# Fitting a nanobody to mycobacterial AcpA

How can one binder cover a hydrophobic patch, satisfy the mixed charges around it and hold a tail rich in small residues? This is the problem posed by a site on AcpA, an acyl carrier protein from Mycobacterium. Every complex here is a computed model, and every outcome a prediction rather than a measurement.

Target sequence: MKEAINATIQRILRTDRGITANQVLVDDLGFDSLKLFQLITELEDEFDIAISFRDAQNIKTVGDVYTSVAVWFPETAKPAPLGKGTA

Starting nanobody: EVQLVESGGGVVQPGGSLRLSCAASGFTLSDDDMYWYRQAAGIERELIARIDPEGFTYYVDSVKGRFTISRDNSENTMYLQMNSLRAEDTGLYYCAKLEPISEDGDFTVIWGQGTLVTVSS

Folding the sequences together gives this model.
Amino acid sequence: MKEAINATIQRILRTDRGITANQVLVDDLGFDSLKLFQLITELEDEFDIAISFRDAQNIKTVGDVYTSVAVWFPETAKPAPLGKGTA
Amino acid sequence: EVQLVESGGGVVQPGGSLRLSCAASGFTLSDDDMYWYRQAAGIERELIARIDPEGFTYYVDSVKGRFTISRDNSENTMYLQMNSLRAEDTGLYYCAKLEPISEDGDFTVIWGQGTLVTVSS
Repeated sequence: MKEAINATIQRILRTDRGITANQVLVDDLGFDSLKLFQLITELEDEFDIAISFRDAQNIKTVGDVYTSVAVWFPETAKPAPLGKGTA
Repeated sequence: EVQLVESGGGVVQPGGSLRLSCAASGFTLSDDDMYWYRQAAGIERELIARIDPEGFTYYVDSVKGRFTISRDNSENTMYLQMNSLRAEDTGLYYCAKLEPISEDGDFTVIWGQGTLVTVSS
């Protein structure tokens, strides 16, 4: 999931630089409105999901992009810390 | 400690209605995106609905027009009103929130225990 998202970001930016969750799409990676729209459209097609207009407005960081996709695939989550199913 | 507790599930006839509750503790429910998922036998949990801090909602096509999310901030509780229920709505219903757990973009899901909805004649 994250690898596919990062590859899409790199392709839109035409870069091989590393992508990390804390990077700000506009300020750190140089996204504009058109690149953001392209990113969302390509992710919707790649994952067969719907990213609402509301979600798109709230995306600031790469981590926000990860979360917007992740809600469709909850099985990709890490175990919860309070899952002391030790728990 | 963050906890979610679902309730309100039961057995109903096709065309019937139920209202599910999700009581939250350990955080303020209206500060986060909150989700409803469901799981039918033999499939993975599927996203069905979301409400954001500003009260905007999203529904998947299969429930749109039949299900409504709401919340009562004074009780720190989210609701799912389910109308015009169909046999295909049978399953275990969970409320959830996502929490980031690292700067790598890893996340966890905080689930409730689930509440069972059975739609049968």

Numbering is sequential along each chain and follows no antibody scheme. Residues belong to the nanobody unless marked as the target's, and CDR1, CDR2 and CDR3 are its variable loops. Each variant is built on and compared with the best design so far, the incumbent. Its swaps carry forward only if it becomes the new incumbent.

## L98Y + T108I

Problem: What happens when a CDR3 leucine becomes aromatic and a threonine becomes isoleucine?

Solution: The pair is predicted to be tolerated, without displacing the incumbent. Y98 rests against target V71, as leucine does. I108 trades threonine's hydrogen bonds to the backbone of target K78 and A80 for contact with target P81, suggesting that those bonds are replaceable.

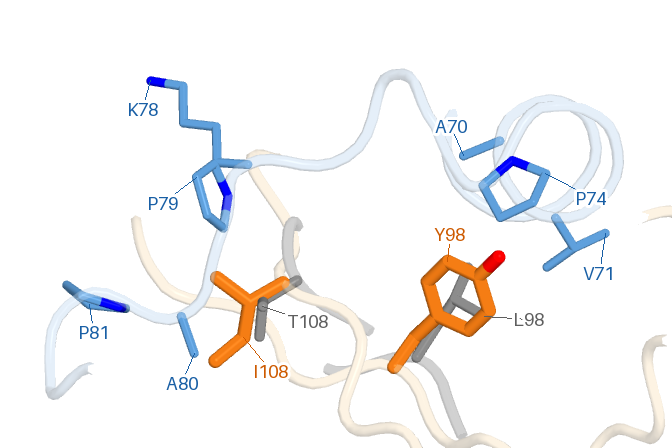
T108I and L98Y near target V71, K78, A80 and P81, with old side chains gray, new ones orange and target residues blue. Each close-up shows one of several predicted models, with close polar atoms joined by dashes; the text follows the consensus of the predictions, so the two can differ.

## L98V + D106R

Problem: How does CDR3 fare with a shorter side chain at 98 and a reversed charge at 106?

Solution: Computed binding goes down sharply, and no reliable complex emerges. In the incumbent, D106 forms a salt bridge with target K2 and lies against target K78, so arginine probably meets repulsion from both lysines. Valine may also fall short of target V71.

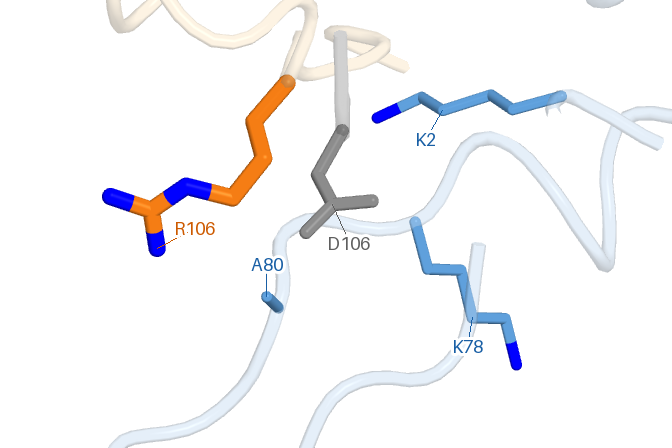
D106R beside target K2, K78 and A80.

## L98D + F107W

Problem: What follows from placing an acid and a larger ring in CDR3?

Solution: The swaps are predicted to be severely damaging, leaving the binding arrangement uncertain. Aspartate puts charge where L98 meets nonpolar target V71, while tryptophan may crowd the space F107 fills against target A70, T76 and A77. Either could be responsible.

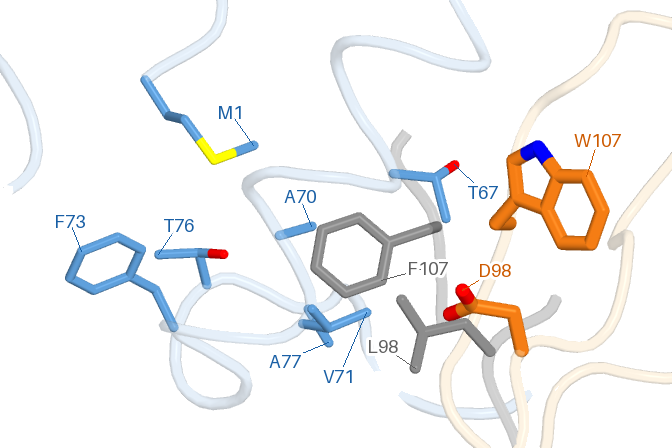
F107W and L98D laid onto the incumbent's pose, near target A70, V71, T76 and A77.

## R50H + F107L

Problem: What is the effect of shrinking both a CDR2 arginine and a CDR3 phenylalanine?

Solution: Computed binding goes up, making this the incumbent. H50 only grazes target D55, giving up arginine's salt bridge there and its hydrogen bond to target S52. L107 keeps the backbone hydrogen bond with target K78 and now leans on target T67, while V109 gains contact with target P74. Leucine may let the loop settle better, although neither swap is tested alone.

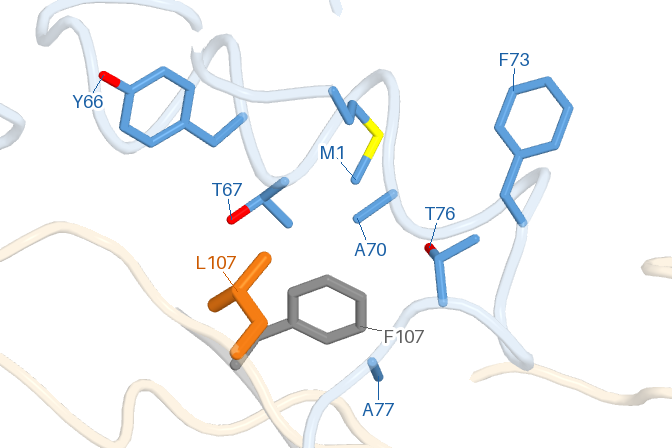
F107L among target T67, A70, T76 and A77.

## D32F + F56Y + S102D

Problem: CDR1 gains a ring, CDR2 a hydroxyl and CDR3 an acid. Which way does the prediction move?

Solution: The trio is predicted to be advantageous and is carried forward. Unlike serine, which has no lasting partner, D102 forms a salt bridge with target K78, a plausible source of the gain. Y56 preserves the ring's contact with target R54, and neither residue at 32 steadily touches the target. Elsewhere, I101 shifts from target K78 to target G63.

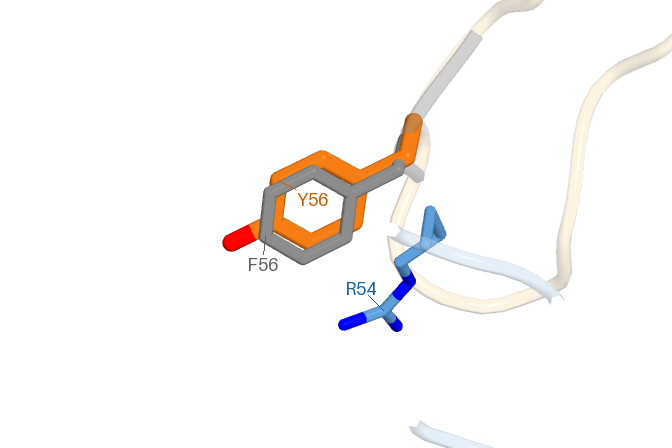
F56Y beside target R54.

## D52Q + V109Y

Problem: How does a neutral amide in CDR2 combine with a tyrosine in CDR3?

Solution: Computed binding goes down. Q52 hydrogen-bonds to target D55 and N58, and Y109 lies against target P74 and A77, where valine makes only glancing contacts. However, the salt bridges from D52 and E54 to target R54 both disappear, which probably outweighs these additions.

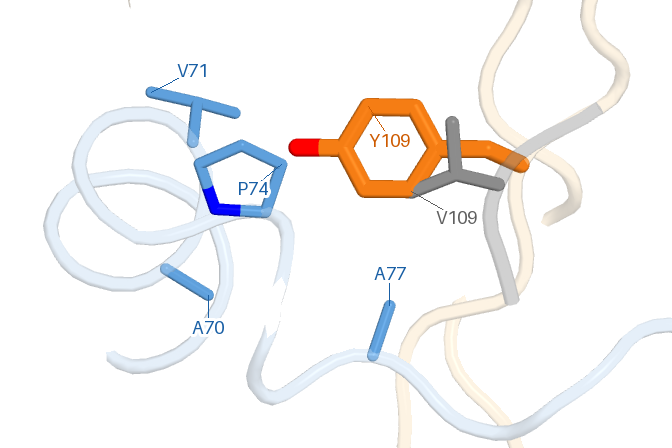
V109Y near target P74 and A77.

## Y56G + I101L + G105R

Problem: What if CDR2 loses a ring while CDR3 takes on leucine and arginine?

Solution: The combination is predicted to be highly damaging. G56 loses tyrosine's contact with target R54. R105 reaches further than glycine, forming a salt bridge with target D64 and a hydrogen bond to target T67. Meanwhile L101 moves from target G63 to target K78, and D102 loses its bridge to that lysine. The new polar contacts apparently cannot repay the losses.

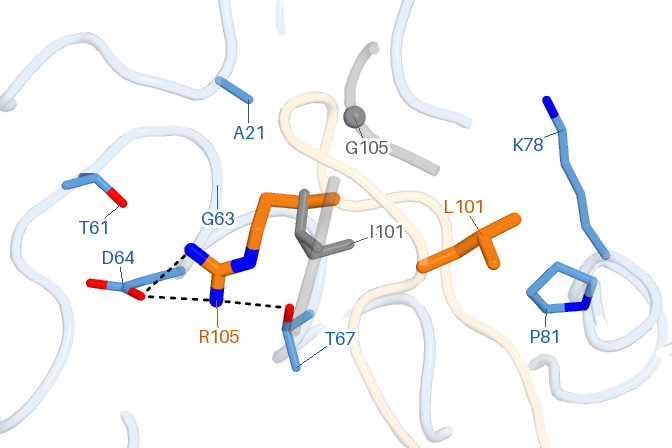
G105R and I101L near target G63, D64, T67 and K78.

## L107F + T108V

Problem: What comes of restoring phenylalanine at 107 and replacing its neighbor's hydroxyl with a methyl group?

Solution: Computed binding goes down. F107 adds contact with target T76 and V108 with target K78, but framework R45 loses a salt bridge to target E75, whose charge now lies near acidic E44. The result fits a preference for leucine at 107, though valine may share the blame.

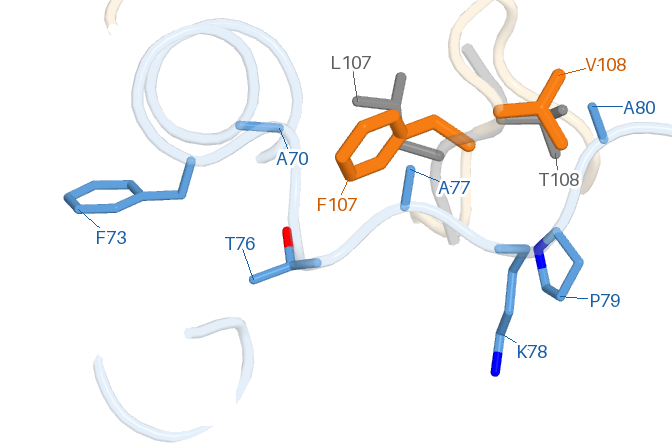
L107F and T108V alongside target A70, T76, A77, K78 and A80.

## Y35E + Y58L

Problem: How does the design respond when tyrosines in CDR1 and CDR2 become glutamate and leucine?

Solution: These swaps are predicted to be severely damaging, and the nanobody cannot be placed with confidence. In the incumbent, Y35 covers target V71, and Y58 lies against target S52 and W72. A charge probably suits the valine poorly, and leucine offers the tryptophan less surface than a ring does.

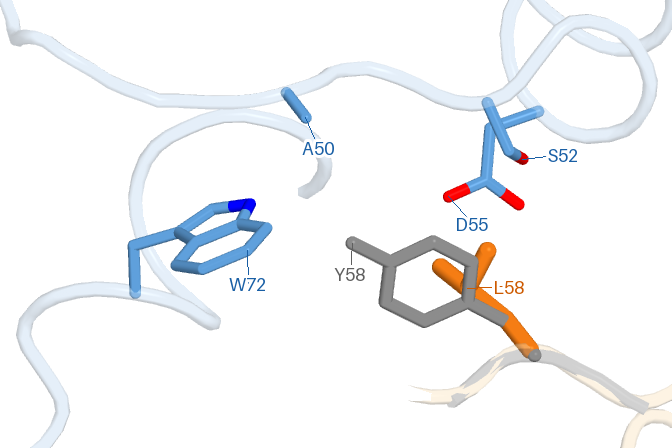
Y58L laid onto the incumbent's pose, near target S52 and W72.

## Y56L + Y58F + G105S

Problem: Two CDR2 tyrosines become nonpolar and a CDR3 glycine becomes serine. What results?

Solution: Computed binding goes down steeply. L56 still touches target R54, and F58 still meets target S52 and W72, so these contacts explain little. The S105 backbone gains a hydrogen bond to target K2, but D104 loses its own, and the bridge from D102 to target K78 breaks. A rearranged CDR3 may contribute.

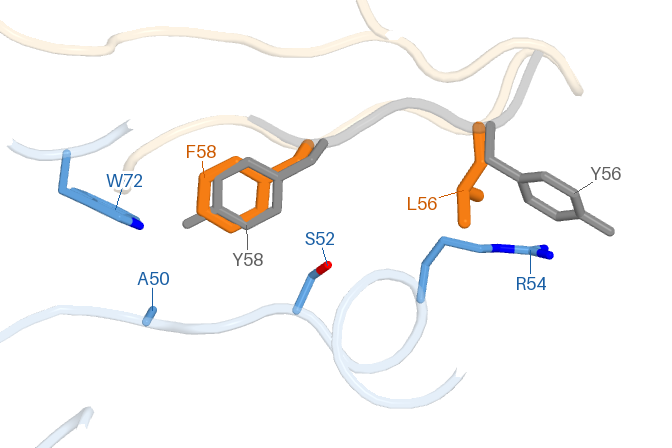
Y58F and Y56L beside target S52, R54 and W72.

## G105S + I110M

Problem: What does the same serine do when paired with a methionine later in CDR3?

Solution: This pair is predicted to be damaging. Again the S105 backbone bonds to target K2 while D102 loses target K78, and the residue at 110 shifts from target G85 to target A80. The recurring pattern suggests that glycine allows a loop shape that serine disturbs.

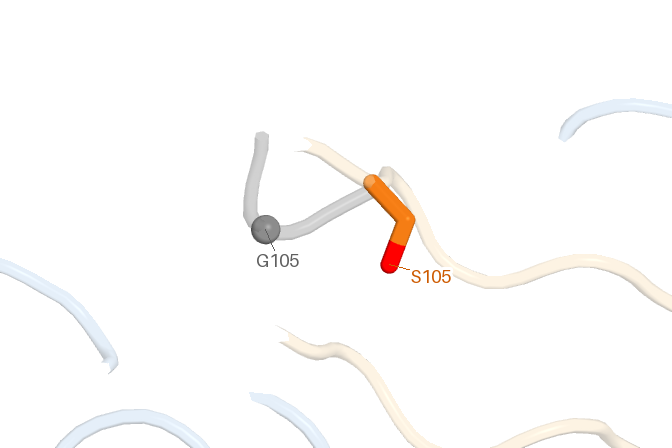
G105S with the old binder laid onto the new pose and no target residue close enough to draw.

## I101R + D106S

Problem: What happens when CDR3 gains a positive charge and sheds a negative one?

Solution: Computed binding goes up, and this variant becomes the incumbent. Whereas isoleucine simply rests on target G63, R101 adds a salt bridge with target D64 and hydrogen bonds to target T61 and the target G63 backbone. S106 replaces the salt bridge to target K2 with a hydrogen bond and stays against target K78. Arginine's polar network is the likelier cause, though the swaps are not separated.

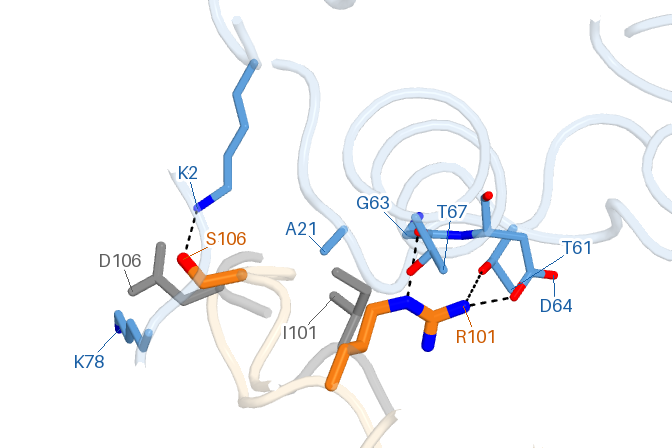
I101R and D106S near target K2, T61, G63, D64 and K78.

## D52W + Y56E + L107W

Problem: How do tryptophans in CDR2 and CDR3 fare alongside a glutamate at 56?

Solution: The set is predicted to be strongly damaging. W52 touches target R54 without aspartate's salt bridge, although E56 supplies another. W107 adds contacts with target M1, K2 and T76, but V2, F27 and F32 lose contacts with the target's tail, and D33 sits near the like charge of target D55. The added bulk may shift the whole binder.

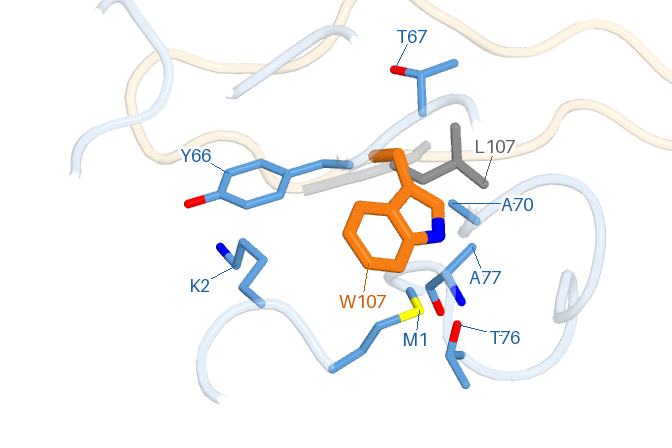
L107W among target M1, K2, A70, T76 and A77.

## E54G + T108Y

Problem: What follows when a CDR2 glutamate becomes glycine and a CDR3 threonine becomes aromatic?

Solution: Computed binding goes down. G54 has no side chain to pair with target R54. Y108 lies against target K78 and P81 instead of target A80, and D104 loses a salt bridge to that lysine. The two lost charge pairs plausibly explain the decline.

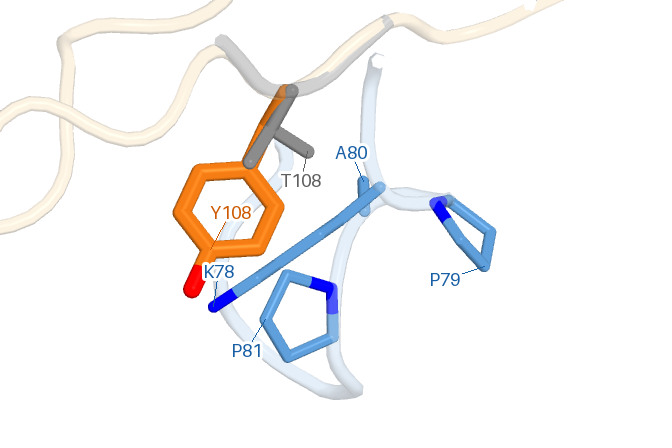
T108Y beside target K78, A80 and P81.

## F27D + E99H + G105Y

Problem: What is the effect of an acid in CDR1 with histidine and tyrosine in CDR3?

Solution: Computed binding goes down by a wide margin. D27 loses phenylalanine's contact with target A87, and H99 loses glutamate's hydrogen bonds to target T86 and its contact with target G85. Y105 settles against target A21, which glycine only brushes, but that seems poor compensation for releasing the target's tail.

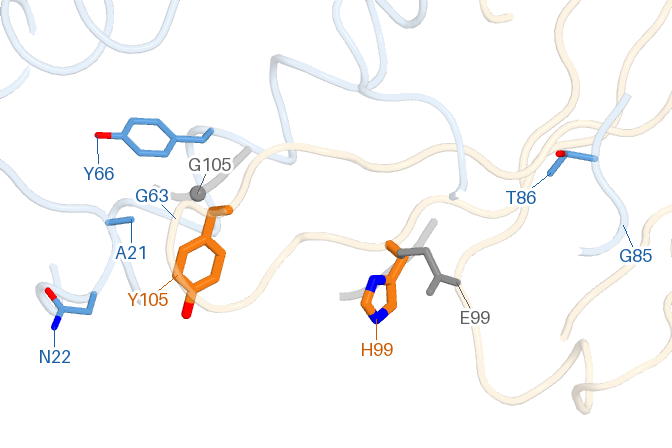
G105Y and E99H near target A21, G85 and T86.

## F27H + L98N

Problem: How does the nanobody fare when hydrophobic residues in CDR1 and CDR3 turn polar?

Solution: The change is predicted to be severely damaging, with no dependable model of the complex. In the incumbent, F27 touches target A87, while L98 only skims target T67. Such modest contacts hardly explain the result, so these residues may also support the nanobody's own loops.

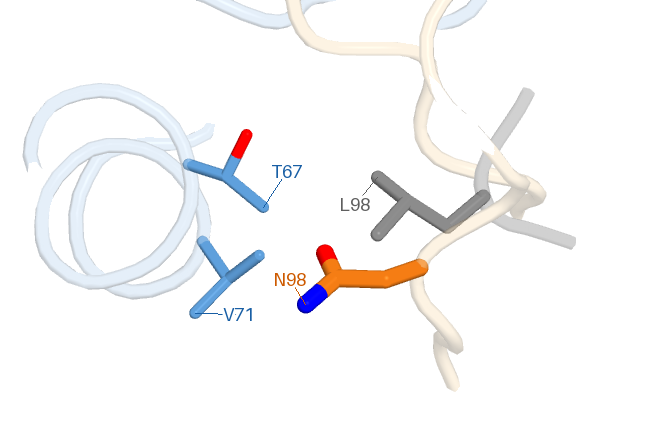
L98N near target T67 and V71.

## P100L + S106P

Problem: What happens when CDR3 loses one proline and gains another?

Solution: Computed binding goes down sharply. L100 gives up proline's contact with target T86, and P106 stays against target K78 but lacks serine's hydrogen bond to target K2. R101 also loses its bridge to target D64. Because proline restricts the backbone, relocating it probably reshapes the loop.

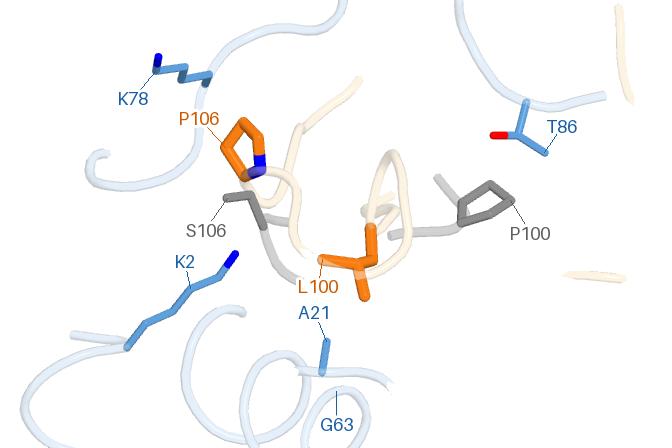
S106P and P100L near target K2, K78 and T86.

## What this target wants from a binder

The best design carries R50H + F107L, D32F + F56Y + S102D and I101R + D106S. Its computed binding is far better than the start's, and its interface is modelled with confidence.

Final nanobody: EVQLVESGGGVVQPGGSLRLSCAASGFTLSDFDMYWYRQAAGIERELIAHIDPEGYTYYVDSVKGRFTISRDNSENTMYLQMNSLRAEDTGLYYCAKLEPRDEDGSLTVIWGQGTLVTVSS

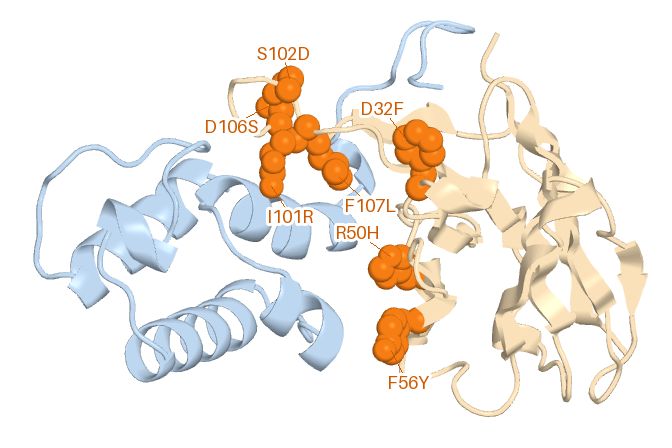
The final complex, with the target pale blue, the binder pale orange and side chains that differ from the start as orange spheres.

The predictions favor aromatic and nonpolar cover for target V71, W72 and P74, supplied by Y35, Y37, L47, Y58, V60 and W111. At 107, leucine appears to suit target A70 and A77 better than a large ring, while its backbone bonds to target K78.

Around this patch, they favor complementary charges: D52 and E54 for target R54, with an aromatic ring at 56 alongside; D102 and D104 for the target's lysines K78 and K2; and R101 for target D64. A small polar residue suffices at 106. The target's tail is held by hydrogen bonds from K97 and E99 and by nonpolar contacts from F27, F32 and P100.

The predictions disfavor positive charge at 106, small or charged replacements for L98, removal of the CDR2 acids, and changes to G105 or the placement of proline in CDR3. Since every variant combines swaps, these preferences remain inferences. Overall, the models favor new contacts that fit around the existing charge pairs and preserve the hold on the tail.